Researcher: The target is a bacterial ABM domain-containing protein: MIHTTTVTLAPADVLARAQQFFADRVPHAAAFVEKSGPTFLTLRGQGGEEVVFGVWTDSENGVTRVRASTLFFDQAIDRFFSTLPLASQVEVA

The starting binder is a nanobody: QLQLVESGGGLVQAGGSMRLSCAASRNIEFMIMGWHRQAPGKQRELVAKILKSTTLYADSVKGRFTISRDNTKNTVYLQMNSLKVEDTAVYYCAAEPLWEDDGYWGQGTQVTVSS

Here is the predicted structure of the unmutated complex.
């Protein structure tokens, strides 16, 4: 599944928090850095499970957009997103 | 923009095999790629997904179908073995890019399994 959110942290801070969050999970749910860059982070779990993060600045609203893709770690992504400072949603018809 | 072009569909006898291909117009390395199918009068359903090296299959196709990818050719494959009449459907390639909000679909390829 792809998970999305919008946050007030800079892109690099989001990725650093993701790395720490998944490293601190119980062994079967933990995932560690496989590959990293300024706008992406890939994590791999002990069983070869993968989580892929992408981050970029939404220039229209001045916030950071976060996307996370996984086949098996959806619940952990949801929990990680709940730890982030979410941007205010704009109510527009 | 991302274009997805499926190929490889056609008519096959039950118990037979067929391989579908999906050519993408750009790099697919960080995307979730997948195959869905839609039988006449039914809703579109997931068949298989792949993210980098991990795969997920619908229960109805486990052990018979294999999804794979070749990132150097920007292509995803669906190897279908031990085909059944109930596998008859239009098969669609799907892509979920990392950097975009929108998902993408191919035009579909017909697979018809005759008894």
């Amino acid at each position: 599944m792809i998970h999305t959110t919008t946050v007030t942290l800079a892109p690099a801070d989001v990725l650093a928090r993701a790395q720490q969050f998944f490293a601190d999970r119980v062994p079967h749910a933990a995932a560690f850095v496989e590959k990293s860059g300024p706008t992406f982070l890939t994590l791999r779990g002990q069983g070869g499970e993968e989580v892929v993060f992408g981050v970029w600045t939404d220039s229209e609203n001045g916030v950071t957009r976060v996307r996370a893709s996984t086949l098996f770690f959806d619940q952990a992504i949801d929990r990680f997103f709940s730890t982030l400072p979410l941007a205010s949603q704009v109510e527009v018809a | 923009q991302l274009q997805l072009v499926e190929s490889g569909g056609g008519l096959v006898q039950a118990g037979g095999s067929m391989r579908l291909s999906c050519a993408a117009s750009r790099n697919i390395e960080f995307m979730i790629m997948g195959w869905h199918r839609q039988a006449p009068g039914k809703q579109r359903e997931l068949v298989a997904k792949i993210l980098k090296s991990t795969t997920l299959y619908a229960d109805s196709v486990k052990g018979r179908f294999t999804i794979s990818r070749d990132n150097t050719k920007n292509t995803v494959y669906l190897q279908m073995n031990s085909l059944k009449v109930e596998d008859t459907a239009v098969y669609y390639c799907a892509a979920e890019p990392l950097w975009e909000d929108d998902g993408y679909w191919g035009q579909g390829t017909q697979v018809t399994v005759s008894s």

How does it sit?

Modeller: Every structure and binding outcome here is a computational prediction, not a measurement. Numbering is sequential along each chain. The nanobody lies across the target's strands and a neighbouring loop. In CDR1, E29 pairs with target K35, while F30 and I32 make nonpolar contacts. CDR2 meets target E50, V52 and the L71 loop, and CDR3 covers target G54, W56 and R67. This design is our first reference.

Researcher: Binder I50 grazes target L71, and K52 rests against target E50 and V52. Should I expect I50F+K52M to boost binding?

Modeller: No, expect a decline. No reliable pose emerges, so the new contacts are unknown. The larger ring may disturb CDR2, but either substitution could be responsible.

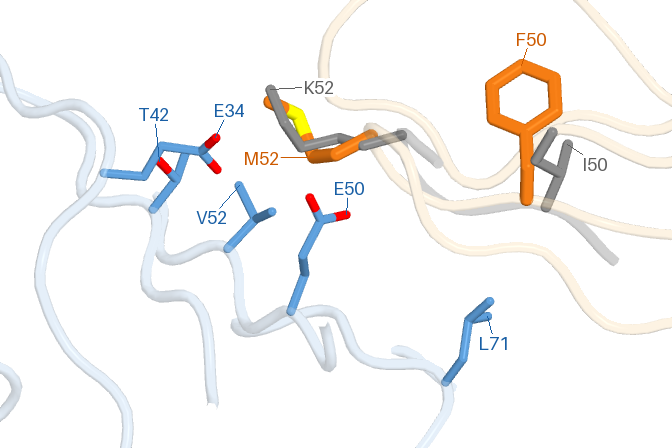
I50F+K52M near target E50, V52 and L71, with old side chains gray, new ones orange and target residues blue. These views use one predicted model apiece and draw its polar contacts as dashes; the text goes by what most predictions agree on, which may be fewer bonds.

Researcher: Binder P97 brushes target I2 and R67. L98 lies on target V52, F53, G54 and R67, with a backbone hydrogen bond to R67. So if I introduce P97Q+L98E, does binding go down?

Modeller: Yes, predicted binding drops, and the binder's placement becomes uncertain. Burying a carboxylate on a largely nonpolar patch is probably costly, and losing proline may loosen the loop.

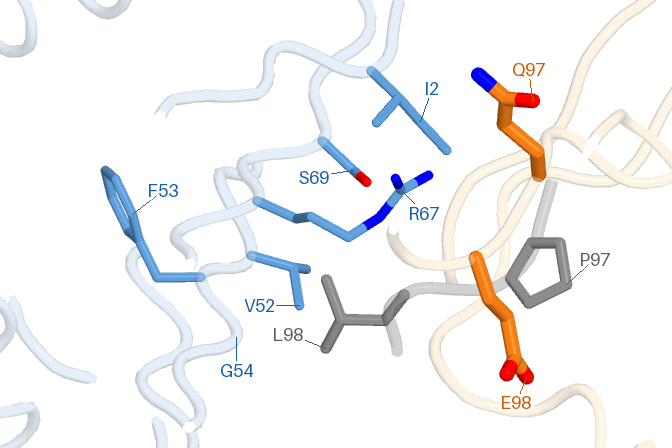
P97Q+L98E overlaid on the reference pose, beside target I2, V52, G54 and R67.

Researcher: Besides that leucine's contacts, binder D101 forms salt bridges with target R65 and R67. Does L98F+D101E improve binding, or is it a liability?

Modeller: It's a predicted liability, with no dependable pose. Both substitutions preserve chemical character while adding size, which suggests that fit matters at one or both positions.

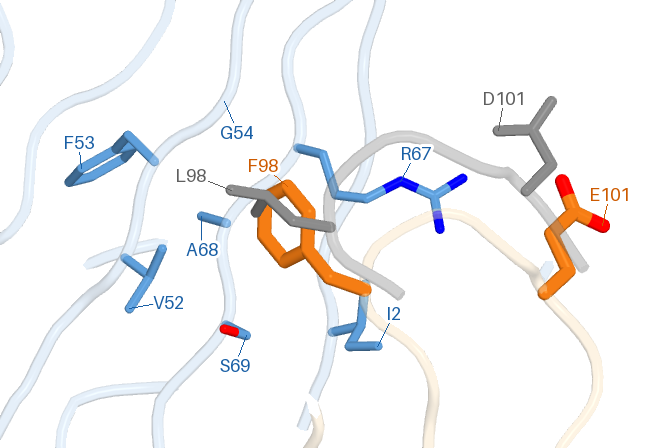
L98F+D101E with target V52, F53, G54 and R67.

Researcher: Binder W99 sits against target T39, F40, G54 and W56. Should I expect W99S to boost binding?

Modeller: No, a decline is likely, and the binder has no clear placement. Target G54 has no side chain, leaving room that a broad indole can cover and serine probably cannot.

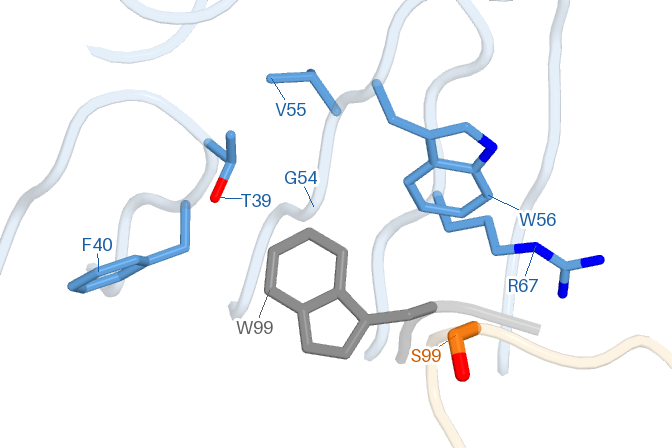
W99S among target T39, F40, G54 and W56.

Researcher: Binder S53 hydrogen-bonds to target E50 through backbone and side chain, while T55 skims target L71 and F72. With S53K+T55V, does binding go down?

Modeller: No, predicted binding goes up, and this becomes the reference. K53 keeps only the backbone bond, and V55 still just skims the loop, so these contacts don't explain the gain. A positive charge near target E50 may help, though this step cannot separate the substitutions.

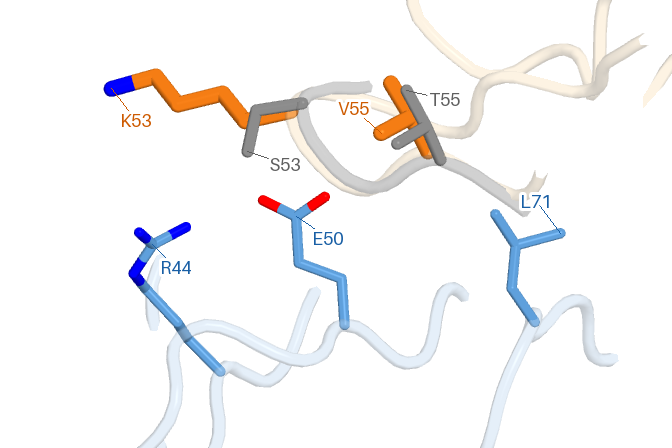
S53K+T55V beside target R44, E50 and L71.

Researcher: In this reference, binder I32 contacts target M1, S69 and L71, and L98 keeps its patch around target G54. Is I32S+L98W an improvement or a liability?

Modeller: A large liability in the prediction, leaving no trustworthy pose. Serine may give up nonpolar contact, while tryptophan may crowd the strand.

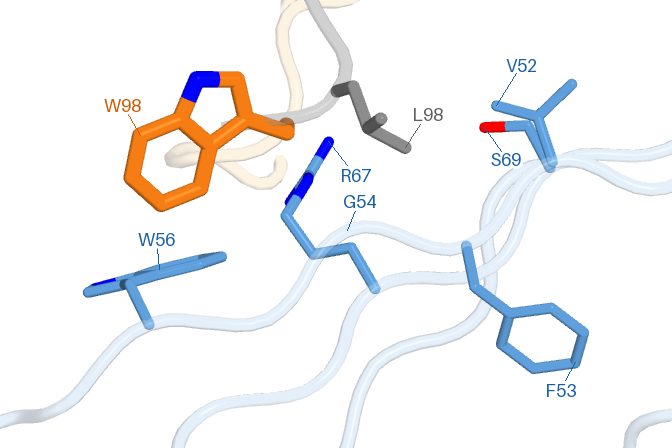
L98W superimposed on the reference pose, with target V52, G54, W56 and R67.

Researcher: Should I expect a boost from I32W alone, enlarging the binder residue that meets target M1, S69 and L71?

Modeller: No, expect a steep decline. Without a settled pose, I can only infer that the space beside target L71 accommodates isoleucine but not a bulky double ring.

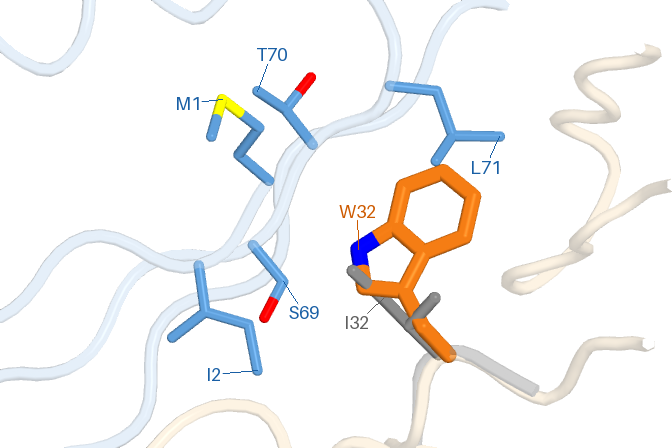
I32W laid onto the reference pose, near target M1, S69 and L71.

Researcher: Binder L51 nestles among target V52, S69, T70 and L71. If I introduce L51K, does binding go down?

Modeller: Yes, it is predicted to drop sharply, with no convincing arrangement of the pair. Lysine would probably bury a charge between target V52 and L71, where leucine sheds water easily.

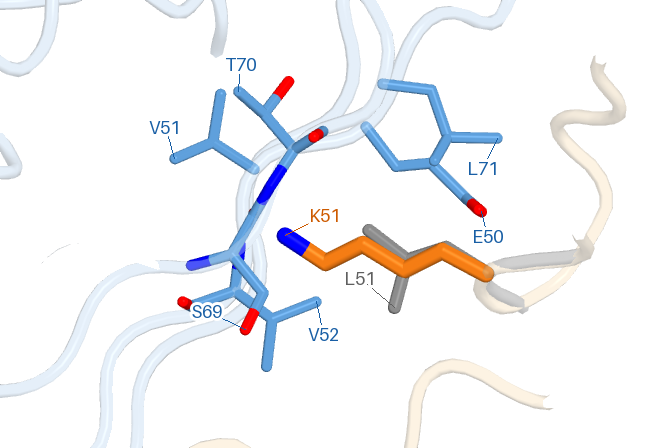
L51K overlaid on the reference pose, among target V52, S69, T70 and L71.

Researcher: Binder P97 now has a backbone hydrogen bond to target R67, and D101 a salt bridge with it. Does P97G+D101Y help or hurt?

Modeller: It hurts modelled binding badly, and the pose is unresolved. Tyrosine cannot supply the negative charge, and glycine may make CDR3 too flexible. Either could weaken the hold on target R67.

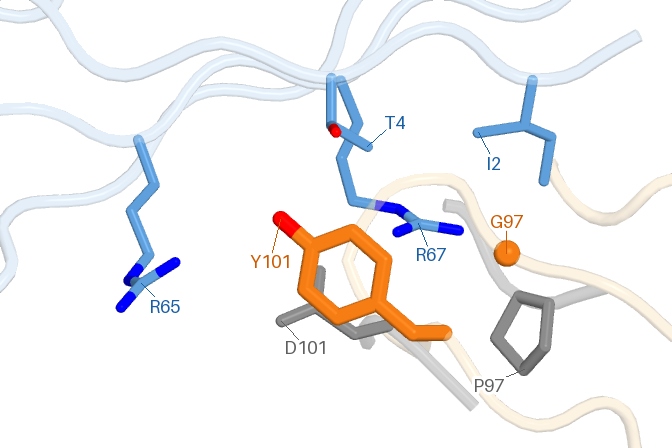
P97G+D101Y placed on the reference pose, beside target I2, R65 and R67.

Researcher: Binder E29 forms a salt bridge with target K35, and L51 sits between target V52 and L71. Should I expect E29D+L51Y to strengthen binding?

Modeller: No, expect a large decline, with no reliable geometry to inspect. The shorter aspartate may struggle to reach the lysine, and tyrosine may be too big for leucine's place.

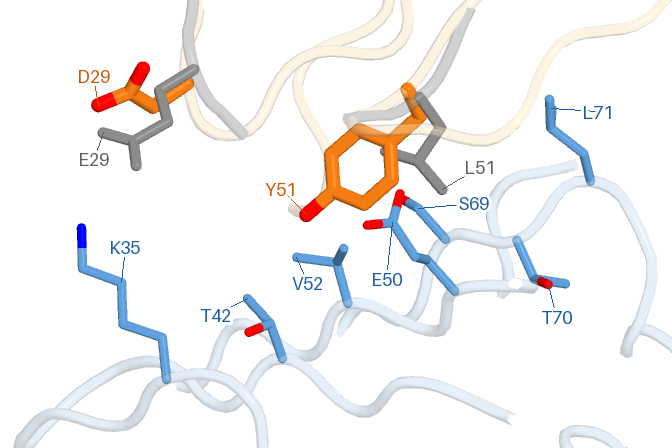
E29D+L51Y superimposed on the reference pose, with target K35, V52 and L71.

Researcher: What about both binder leucines, L51 by target L71 and L98 over target G54? With L51H+L98I, does binding fall?

Modeller: Yes, it falls a long way in the prediction, and placement is uncertain. Histidine is more polar than leucine, and isoleucine branches closer to the backbone, so either might spoil a close fit.

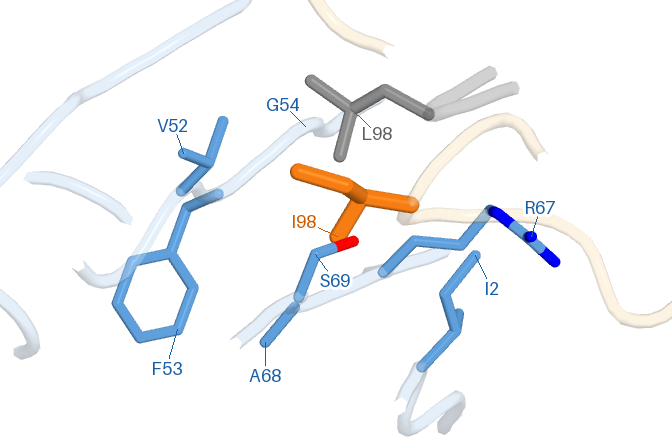
L98I laid onto the reference pose, near target V52, F53, G54 and R67.

Researcher: Binder F30 lies against target F40, T42 and V52, while P97 has its backbone bond to target R67. Does F30L+P97W improve binding, or is it a liability?

Modeller: It's a severe predicted liability, without a credible pose. Leucine may cover the patch less fully than an aromatic ring, and replacing proline with tryptophan could reshape CDR3.

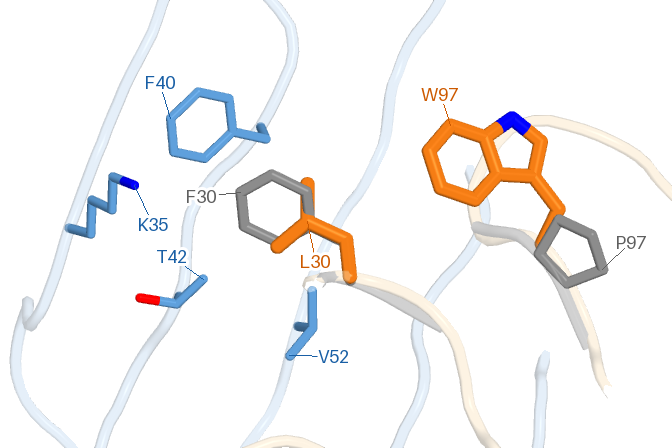
F30L+P97W overlaid on the reference pose, beside target F40, T42 and V52.

Researcher: Binder W99 covers target G54 and W56, and D101 pairs with target R67. Is a boost likely from W99L+D101R?

Modeller: No, expect much weaker binding. The new contacts can't be assigned, but leucine offers less surface than tryptophan, and arginine would plausibly repel target R67.

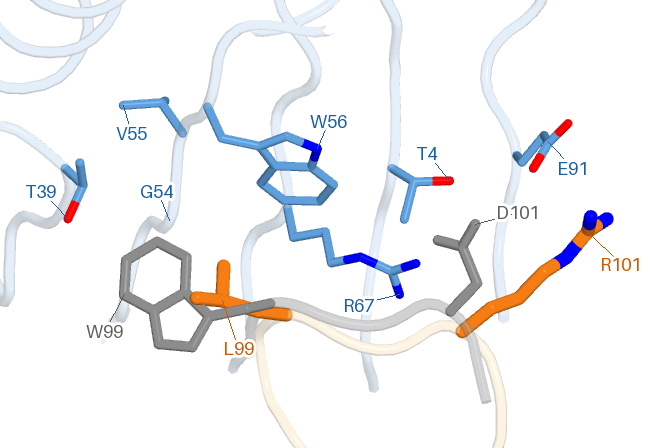
W99L+D101R with target T39, G54, W56 and R67.

Researcher: Binder K52 still rests on target E50 and V52. So if I introduce K52V, does binding go down?

Modeller: No, predicted binding rises greatly, making this the reference. The valine lies against target E50 and gains a backbone hydrogen bond to it, losing contact with target V52. Binder L51 and T54 also close onto E50, and K53 meets target R44. In exchange, T54 gives up target L71, F72 and a hydrogen bond to the backbone of target G48. Valine favors an extended backbone, which may help CDR2 settle along the E50 strand. Methionine, tried earlier alongside I50F, lacks that branched shape.

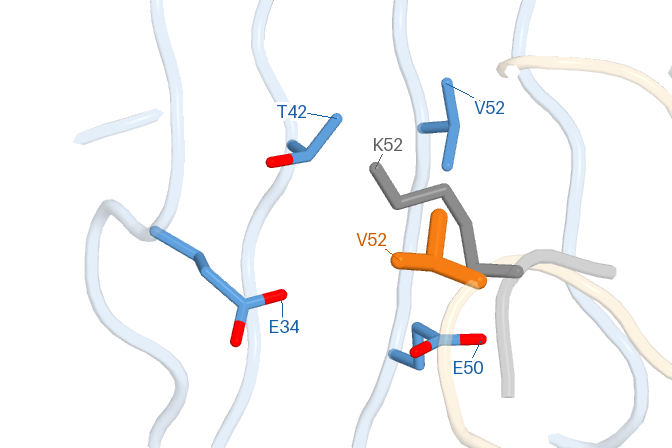
Binder K52V near target E34, T42, E50 and V52.

Researcher: Binder L98 now contacts target G54 and R67, keeping its backbone bond, and D101 retains its salt bridge to R67. Does L98V+D101E improve binding or impair it?

Modeller: It impairs computed binding. V98 keeps those contacts and adds target V52, while binder E29 and L51 gain packing against target K35 and S69 respectively. But E101 only grazes R67. The lost salt bridge is a plausible cause, although the valine may contribute.

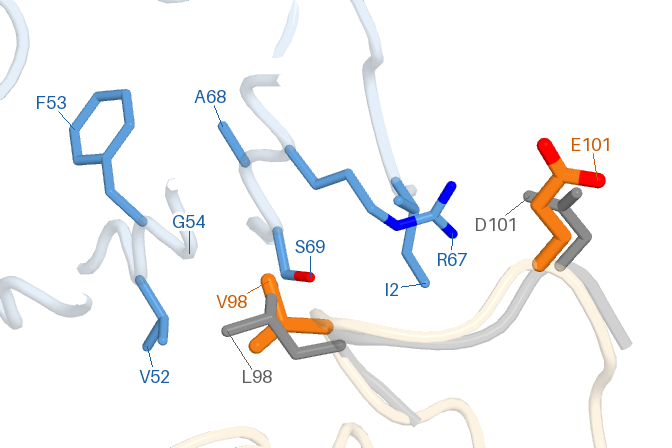
L98V+D101E beside target V52, G54 and R67.

Researcher: Binder T54 presses against target E50, with backbone and side-chain hydrogen bonds, and E96 hardly reaches target I2. Should I expect T54S+E96Q to boost binding?

Modeller: Yes, a boost is likely, and both substitutions are kept. S54 preserves threonine's interactions with E50, and Q96 now rests against target I2. A neutral amide may suit that nonpolar neighbour better than a carboxylate, but neither substitution is assessed alone.

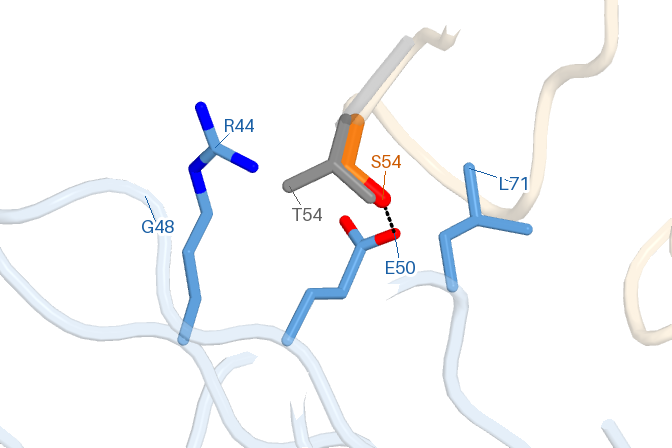
T54S with target R44, G48, E50 and L71.

Researcher: Which design is best overall?

Modeller: The one carrying K52V+S53K+T54S+T55V+E96Q: QLQLVESGGGLVQAGGSMRLSCAASRNIEFMIMGWHRQAPGKQRELVAKILVKSVLYADSVKGRFTISRDNTKNTVYLQMNSLKVEDTAVYYCAAQPLWEDDGYWGQGTQVTVSS

It is predicted to bind far better than the starting design, with moderate confidence in the modelled interface.

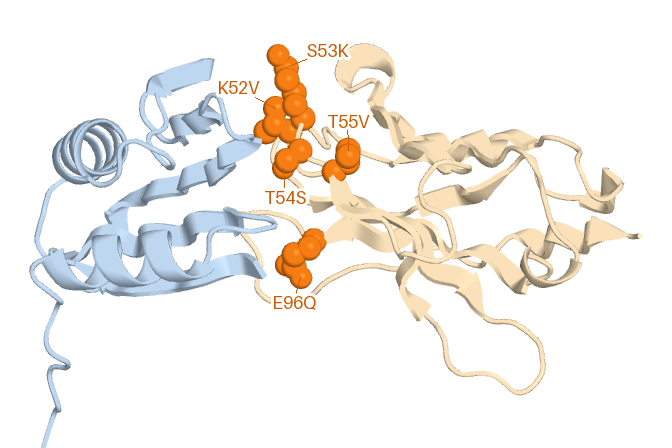
The whole final complex, with the target pale blue, the binder pale orange and side chains that differ from the start as orange spheres.

Researcher: What does this target want from a binder?

Modeller: The predictions favor a CDR2 that makes backbone hydrogen bonds to target E50 from positions 52 to 54. Valine at binder position 52 is the only gain traced to a single substitution. Beside it, K53 ends up in a salt bridge with target E34, and a small hydroxyl side chain at 54 bonds to E50.

They also favor keeping the binder's nonpolar contacts: aromatic F30 on target F40 and V52, medium aliphatic I32 and L51 around target L71, and L98 and broad W99 over target G54. Around these, binder E29 pairs with target K35, the short acid D101 pairs with target R67, and neutral Q96 meets target I2.

The clearest things to avoid in the binder are great bulk at 32, a positive charge at 51 and a small polar residue at 99. Every replacement of P97, L98 or D101 also lowers predicted binding, even conservative ones, though each comes with a second substitution that may share the blame.